Student: The target is an acylphosphatase from Pseudomonadota, with this sequence: MSANANTIVTRHLVVRGLVQGVGYRWSMVQAAERLGVRGWVRNRRDGSVEALAAGEVDAVEALVRWARQGPAGARVDAVDVNEPNDMTAADDLPDSFTQRETA

The starting design is an 83-residue minibinder: HNPGPPTAEEIYEKYKNDEEFAEELEKVVEKIEEDPDIDVDDAMEYIAKSPDFKEAMELLFQYYTQPEVTKILKELYELYKSQ

Predicted structure:
Amino acid sequence: MSANANTIVTRHLVVRGLVQGVGYRWSMVQAAERLGVRGWVRNRRDGSVEALAAGEVDAVEALVRWARQGPAGARVDAVDVNEPNDMTAADDLPDSFTQRETA
Amino acid sequence: HNPGPPTAEEIYEKYKNDEEFAEELEKVVEKIEEDPDIDVDDAMEYIAKSPDFKEAMELLFQYYTQPEVTKILKELYELYKSQ
């Protein structure tokens, strides 16, 4: 019976604050790569940063903790964390973590 | 030991013999000068491939805002040109 951190989860993140134009997306890619988290991150036209993160529970939780901080130039006001839905589903997740075009 | 924010000179001394670092640095600075409104996140995704350059850039973003990172990259590039 598994009770350890090898469970795979997927989380949808929306990051609000001063988070665009501050190196946030690229820094998240680096953090995700260190943690072994797959997915993507992108700017949204409303000024937020959106991400989909998939991986082992402990790794995804560590990425969410990083997301609440961000790089030095960011001011993170909120991180909304949810289960993905059909529009944010993980059906095209690569084996890495990458940036996507603004939506 | 002094673990303070990295300076352009400290980064130069660490990576000055790394040809991939120098090439990627030049490309980033050229892109910034070509398009001053460029989002550095976008430029970094296309250009930053070597582990050393990624390490340096991640460290810079840990301590500095994007305009400060841009200034440091230009200073670092001038050190390469002057040596």

How does it sit on the target?

Tutor: All the structures and binding effects here are computed, not measured. Binder Asp39, Asp41 and Asp42 form salt bridges with target Arg25, and Asp41 also hydrogen-bonds to the backbone of target Gly23, Arg25 and Trp26. From the binder's third and fourth helices, Met44, Lys54, Met57 and Phe61 gather around target Trp26, while binder Glu58 pairs with target Arg34.

Student: Binder Asp39 pairs with target Arg25, Glu45 rests against target Gln99, and Lys54 meets target Trp26 and Glu33. How does D39A+E45R+K54L look for binding?

Tutor: Poor; predicted binding deteriorates sharply, and no reliable pose emerges. Losing the salt bridges to target Arg25 and Glu33 may be responsible, but the substitutions cannot be separated.

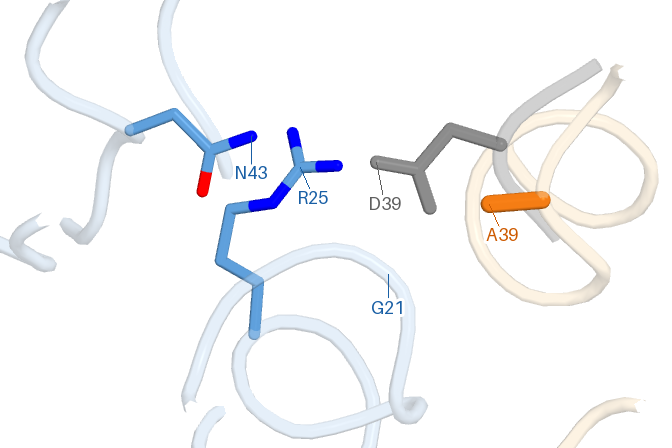
D39A overlaid on the earlier pose, with the old side chain gray, the new one orange, and target Gly21, Arg25 and Asn43 blue. Each close-up shows one of several predicted models, with close polar atoms joined by dashes; the description keeps to bonds found in a majority of the models.

Student: Binder Glu58 contacts target Gln30 and Arg34, Gln62 grazes target Ala72, and Gln66 grazes target Gly21 through Gly23. How would you describe the impact of E58Q+Q62E+Q66D?

Tutor: Negative, most likely. The mutant's predicted placement is uncertain. Glutamine keeps glutamate's shape without its charge, which could weaken the attraction to target Arg34.

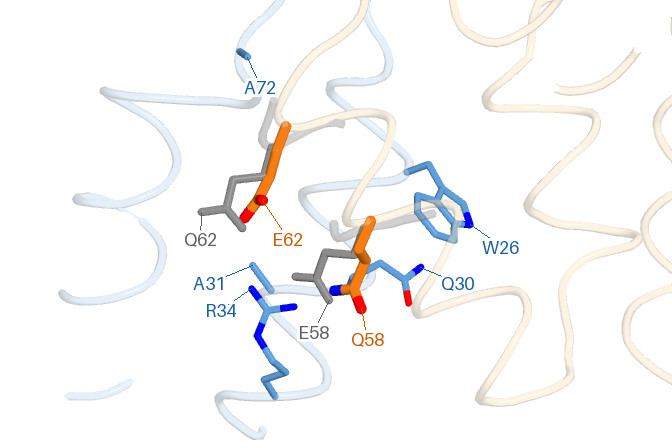
E58Q and Q62E with target Trp26, Gln30, Ala31, Arg34 and Ala72.

Student: Binder Glu30 has no steady target contact, and Glu45 lies against target Gln99. Tell me plainly whether E30K+E45A helps or harms.

Tutor: Neither, really, by prediction, so the starting design remains the baseline. Ala45 still meets target Gln99. Binder Asp42 gains a hydrogen bond to that glutamine and Gln66 settles against target Gly21, while Asp41 loses its bond to the backbone of target Arg25. These shifts may cancel.

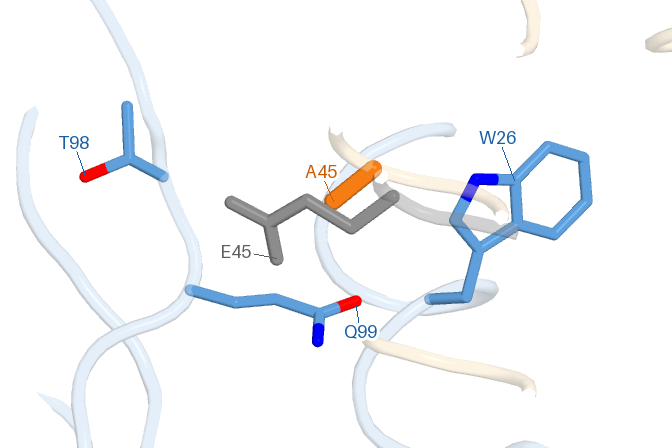
E45A with target Trp26, Thr98 and Gln99.

Student: Binder Asp42 forms a salt bridge with target Arg25. Does the D42E mutant retain less affinity than the baseline?

Tutor: No, it is predicted to hold much more, and it becomes the baseline. Glu42 makes the same salt bridge. Its extra methylene may let the charges meet more comfortably, though the contacts alone do not explain so large a gain.

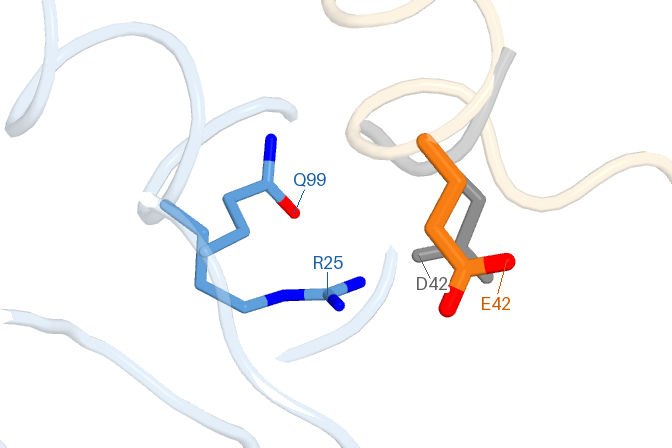
D42E with target Arg25 and Gln99.

Student: Binder Glu45 still leans on target Gln99. How does E45A look by itself?

Tutor: Poor; computed binding deteriorates greatly. Ala45 only brushes target Trp26 and Gln99, although binder Phe61 gains contact with target Val22. Reduced packing may matter here, but the neutral result of E30K+E45A suggests that the cost depends on the surrounding sequence.

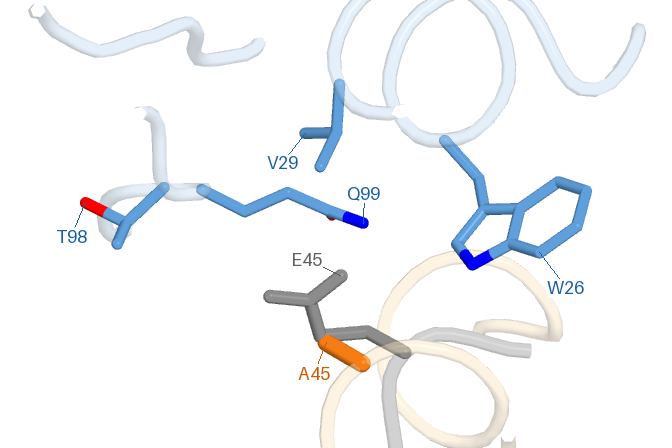
E45A with target Trp26, Val29, Thr98 and Gln99.

Student: Binder Ser82, in the last helix, has no lasting contact with the target. What is the impact of S82A?

Tutor: Negative, most likely, as predicted binding falls. Ala82 makes no steady contact either, so the interface offers no explanation.

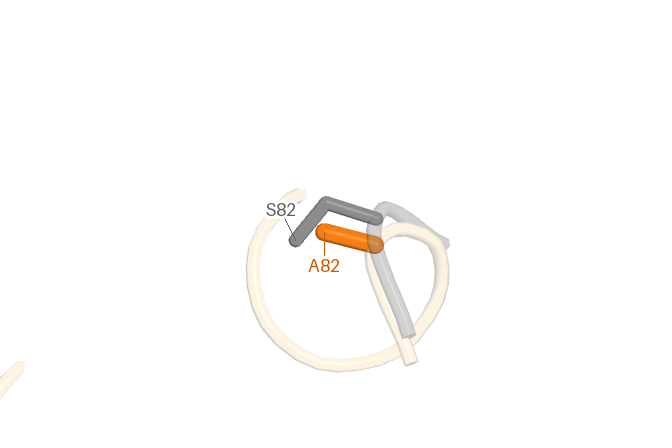
S82A, with no target residue close enough to be drawn.

Student: Binder Glu58 meets target Gln30 and Arg34, and Tyr64 skims target Ala72 and Gly73. Does E58Q+Y64L help or harm?

Tutor: It harms predicted binding severely, leaving no trustworthy pose. Neutralizing the partner of target Arg34 is again a plausible cause, though losing the tyrosine ring may contribute.

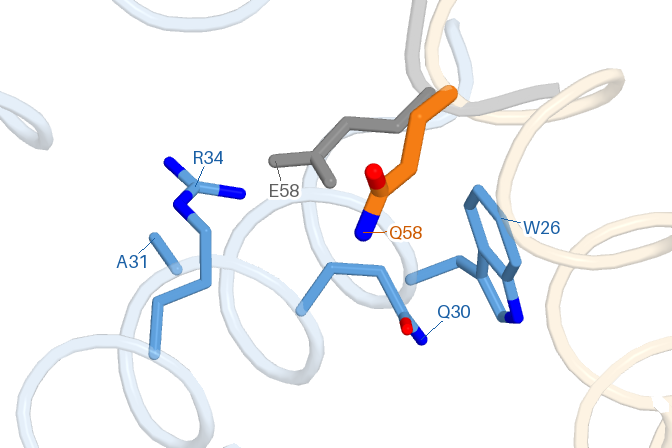
E58Q with target Trp26, Gln30, Ala31 and Arg34.

Student: Binder Asp41 now bonds to the target backbone from Gly23 through Trp26. Glu45 touches target Gln99, and Lys54 touches target Trp26 and Glu33. Does D41N+E45I+K54E retain less affinity than the baseline?

Tutor: Yes, far less is expected, and its pose is unresolved. A run of backbone NH groups generally suits a carboxylate better than a neutral amide, and binder Glu54 could also repel target Glu33.

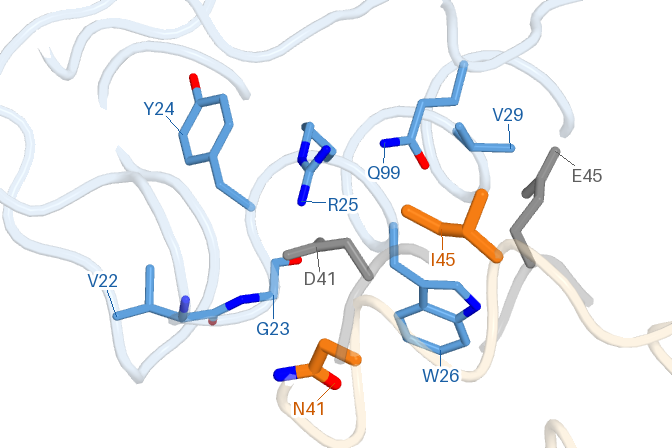
D41N and E45I with target Val22, Gly23, Tyr24, Arg25, Trp26, Val29 and Gln99.

Student: Binder Asp41 also pairs with target Arg25, while Ala48 just reaches target Trp26. How does D41H+A48M look?

Tutor: Poor; modelled binding drops steeply, with no dependable arrangement. Histidine is bulkier than aspartate and lacks its negative charge, so it probably fits that backbone badly. Methionine might add crowding.

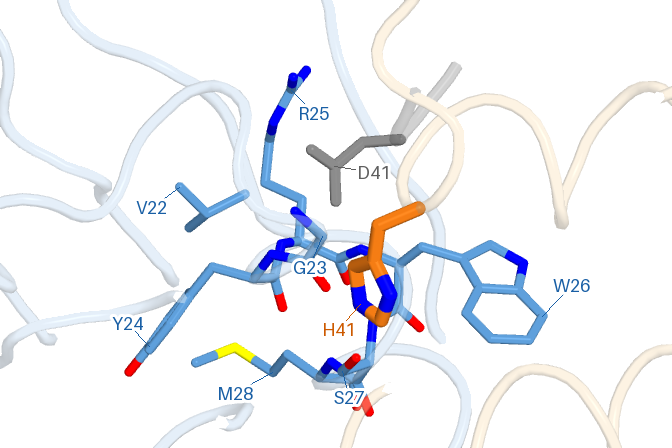
D41H overlaid on the earlier pose, with target Val22 through Met28.

Student: Binder Tyr12 and Asp52 have no steady target contacts, while Asp39 pairs with target Arg25. How would you describe the impact of Y12F+D39P+D52K?

Tutor: Strongly negative, most likely. The prediction cannot place this mutant reliably. Proline removes a charge and restricts the binder's loop, although the other substitutions might disturb its fold.

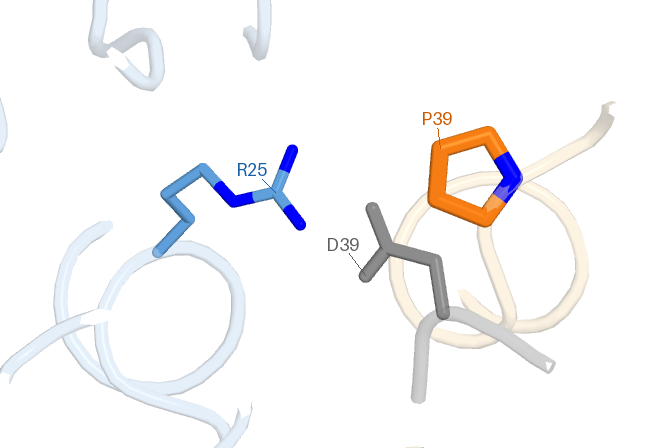
D39P with target Arg25.

Student: Binder Glu58 still engages target Gln30 and Arg34, with Tyr64 at the edge of target Ala72 and Gly73. Tell me plainly whether E58I+Y64T helps or harms.

Tutor: Harms, by a wide predicted margin, and no clear pose remains. Isoleucine cannot form a salt bridge. That fits a preference for an acid at binder position 58, though no mutant changes it alone.

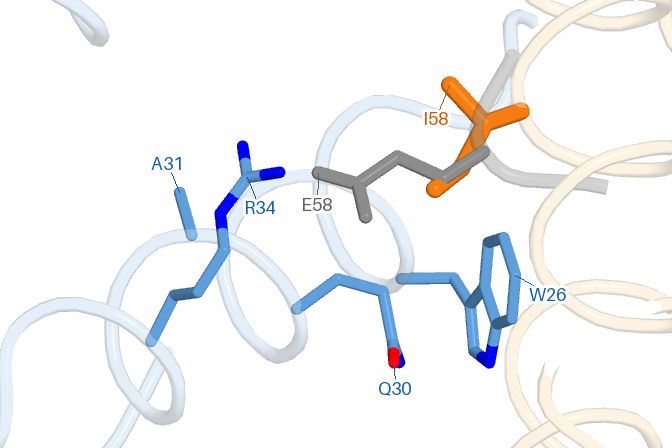
E58I with target Trp26, Gln30, Ala31 and Arg34.

Student: Binder Glu42 pairs with target Arg25, and Ala48 lightly touches target Trp26. Does E42H+A48K retain less affinity than the baseline?

Tutor: Yes, it is computed to retain much less, and its placement is doubtful. Removing an acid and adding a lysine probably makes this face less attractive to target Arg25.

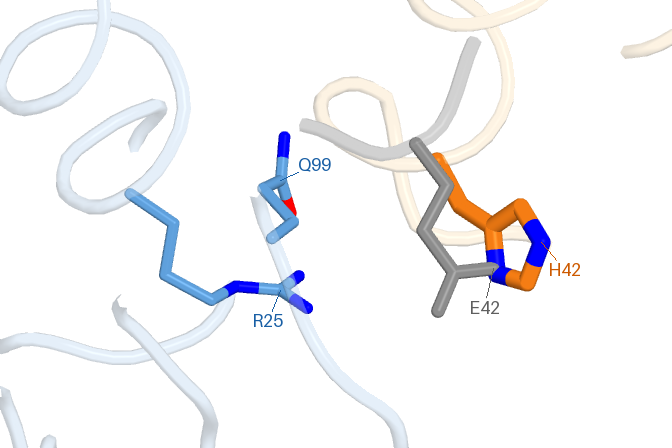
E42H with target Arg25 and Gln99.

Student: Binder Lys31 has no steady target contact, Glu45 rests on target Gln99, and Gln62 grazes target Ala72. How does K31A+E45A+Q62K look?

Tutor: Promising: predicted binding improves, and all three substitutions enter the baseline. Ala31 makes no steady contact, Ala45 brushes target Trp26 and Gln99, and Lys62 grazes target Ala72, none of which explains the gain. Since E45A alone is unfavorable on the same background, one or both companions apparently compensate.

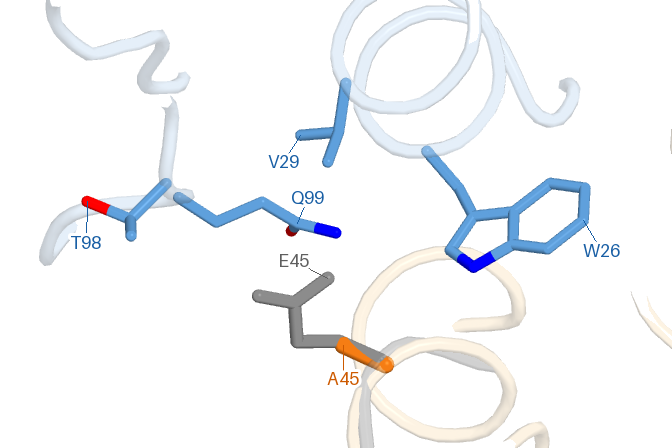
E45A with target Trp26, Val29, Thr98 and Gln99.

Student: Binder Lys54 and Phe61 lie against target Trp26, Phe61 also meets target Gly23 and Ala72, and Gln66 skims target Gly21 and Val22. What is the impact of K54E+F61I+Q66H?

Tutor: Very negative, according to the prediction, with no convincing pose. Branched isoleucine may fail to replace the flat ring against target Gly23 and Trp26, and binder Glu54 again puts an acid near target Glu33.

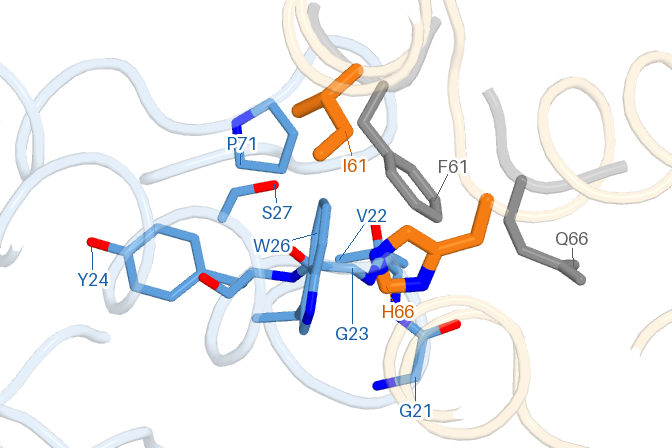
F61I and Q66H overlaid on the earlier pose, with target Gly21 through Tyr24, Trp26, Ser27 and Pro71.

Student: Binder Asn2 makes no lasting target contact, and Gln66 only skims target Gly21 and Val22. Does N2P+Q66M help or harm?

Tutor: It helps predicted binding, and both substitutions join the baseline. Met66 now nestles against target Val22, while Pro2 has no steady contact. A flexible nonpolar side chain meeting valine is a plausible reason, though proline may contribute indirectly.

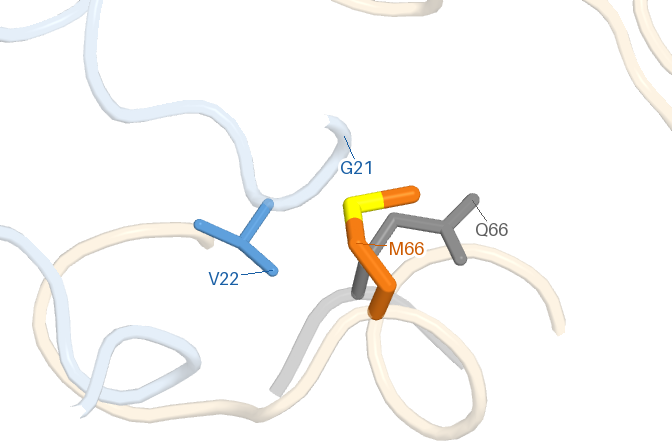
Q66M with target Gly21 and Val22.

Student: Binder Asp41 holds the target backbone from Gly23 through Trp26, and binder Lys54 and Phe61 flank that tryptophan. Does D41G+K54H+F61Y retain less affinity than the baseline?

Tutor: Yes, far less by prediction, and the pose is unsettled. Glycine removes the carboxylate and may loosen the helix. The other substitutions could also upset packing around target Trp26.

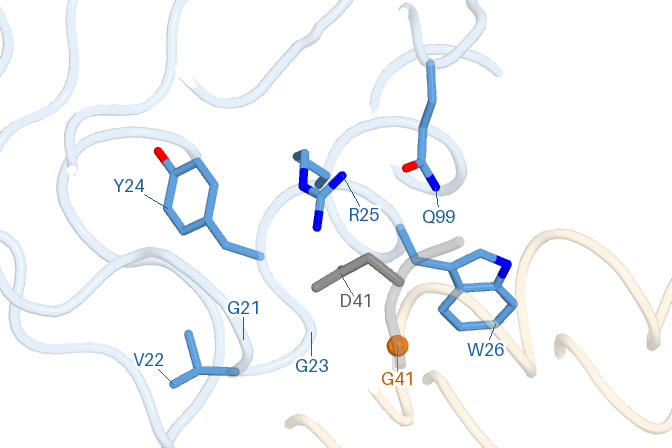
D41G overlaid on the earlier pose, with target Gly21 through Trp26 and Gln99.

Student: Binder Tyr63 brushes target Ala72, and Met66 rests on target Val22. How does Y63F+M66E look?

Tutor: Poor; expected binding deteriorates greatly, with no reliable pose. A charge beside nonpolar valine is probably costly, though losing the tyrosine hydroxyl could matter too.

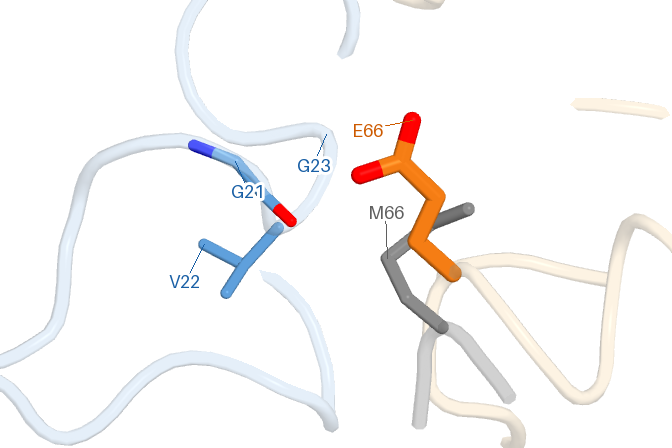
M66E with target Gly21, Val22 and Gly23.

Student: In this baseline, binder Glu42 only grazes target Arg25 and Gln99, and Lys62 grazes target Ala72. How would you describe the impact of E42D+K62Q?

Tutor: Negligible, most likely; predicted binding is similar, so the baseline stays. Asp42 forms a salt bridge with target Arg25 as binder Asp41 loses its own, Asp39 gains a hydrogen bond to target Asn43, and Gln62 brushes target Ala72. The acids seem able to trade roles, so glutamate's earlier advantage may depend on context.

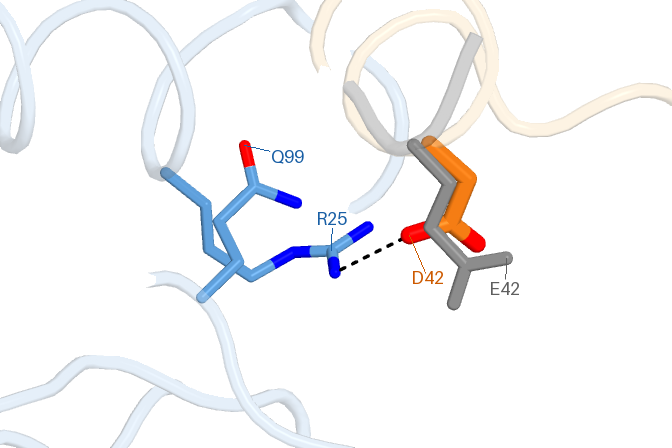
E42D with target Arg25 and Gln99.

Student: Which design comes out best overall?

Tutor: The one carrying N2P+K31A+D42E+E45A+Q62K+Q66M. It is predicted to bind far better than the start, with a confidently modelled interface. Its sequence is: HPPGPPTAEEIYEKYKNDEEFAEELEKVVEAIEEDPDIDVDEAMAYIAKSPDFKEAMELLFKYYTMPEVTKILKELYELYKSQ

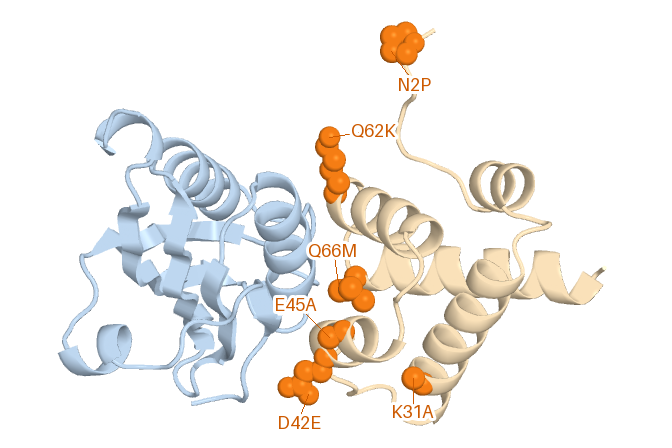
The final complex, with the target pale blue, the binder pale orange, and side chains that differ from the start as orange spheres.

Student: What does this target want from a binder?

Tutor: The predictions favor an acidic cluster facing target Arg25. Binder Asp41 sits at its center, bonding to the target backbone from Gly23 through Trp26, supported by binder Asp39 and an acid at position 42. Glutamate there gives the only gain traced to a single substitution, although aspartate later does about as well alongside K62Q.

They also favor enclosing target Trp26 with binder Met44, Met57, Phe61 and the long side chain of Lys54. Around that core, they favor binder Glu58 paired with target Arg34, and a nonpolar side chain such as Met66 against target Val22. Alanine at binder position 45 is acceptable only in some backgrounds.

They argue against removing the acids at binder positions 39, 41, 42 and 58, placing acids at 54 or 66, or replacing Phe61. Those warnings all come from mutants with several substitutions, so they support the overall pattern more firmly than any single position.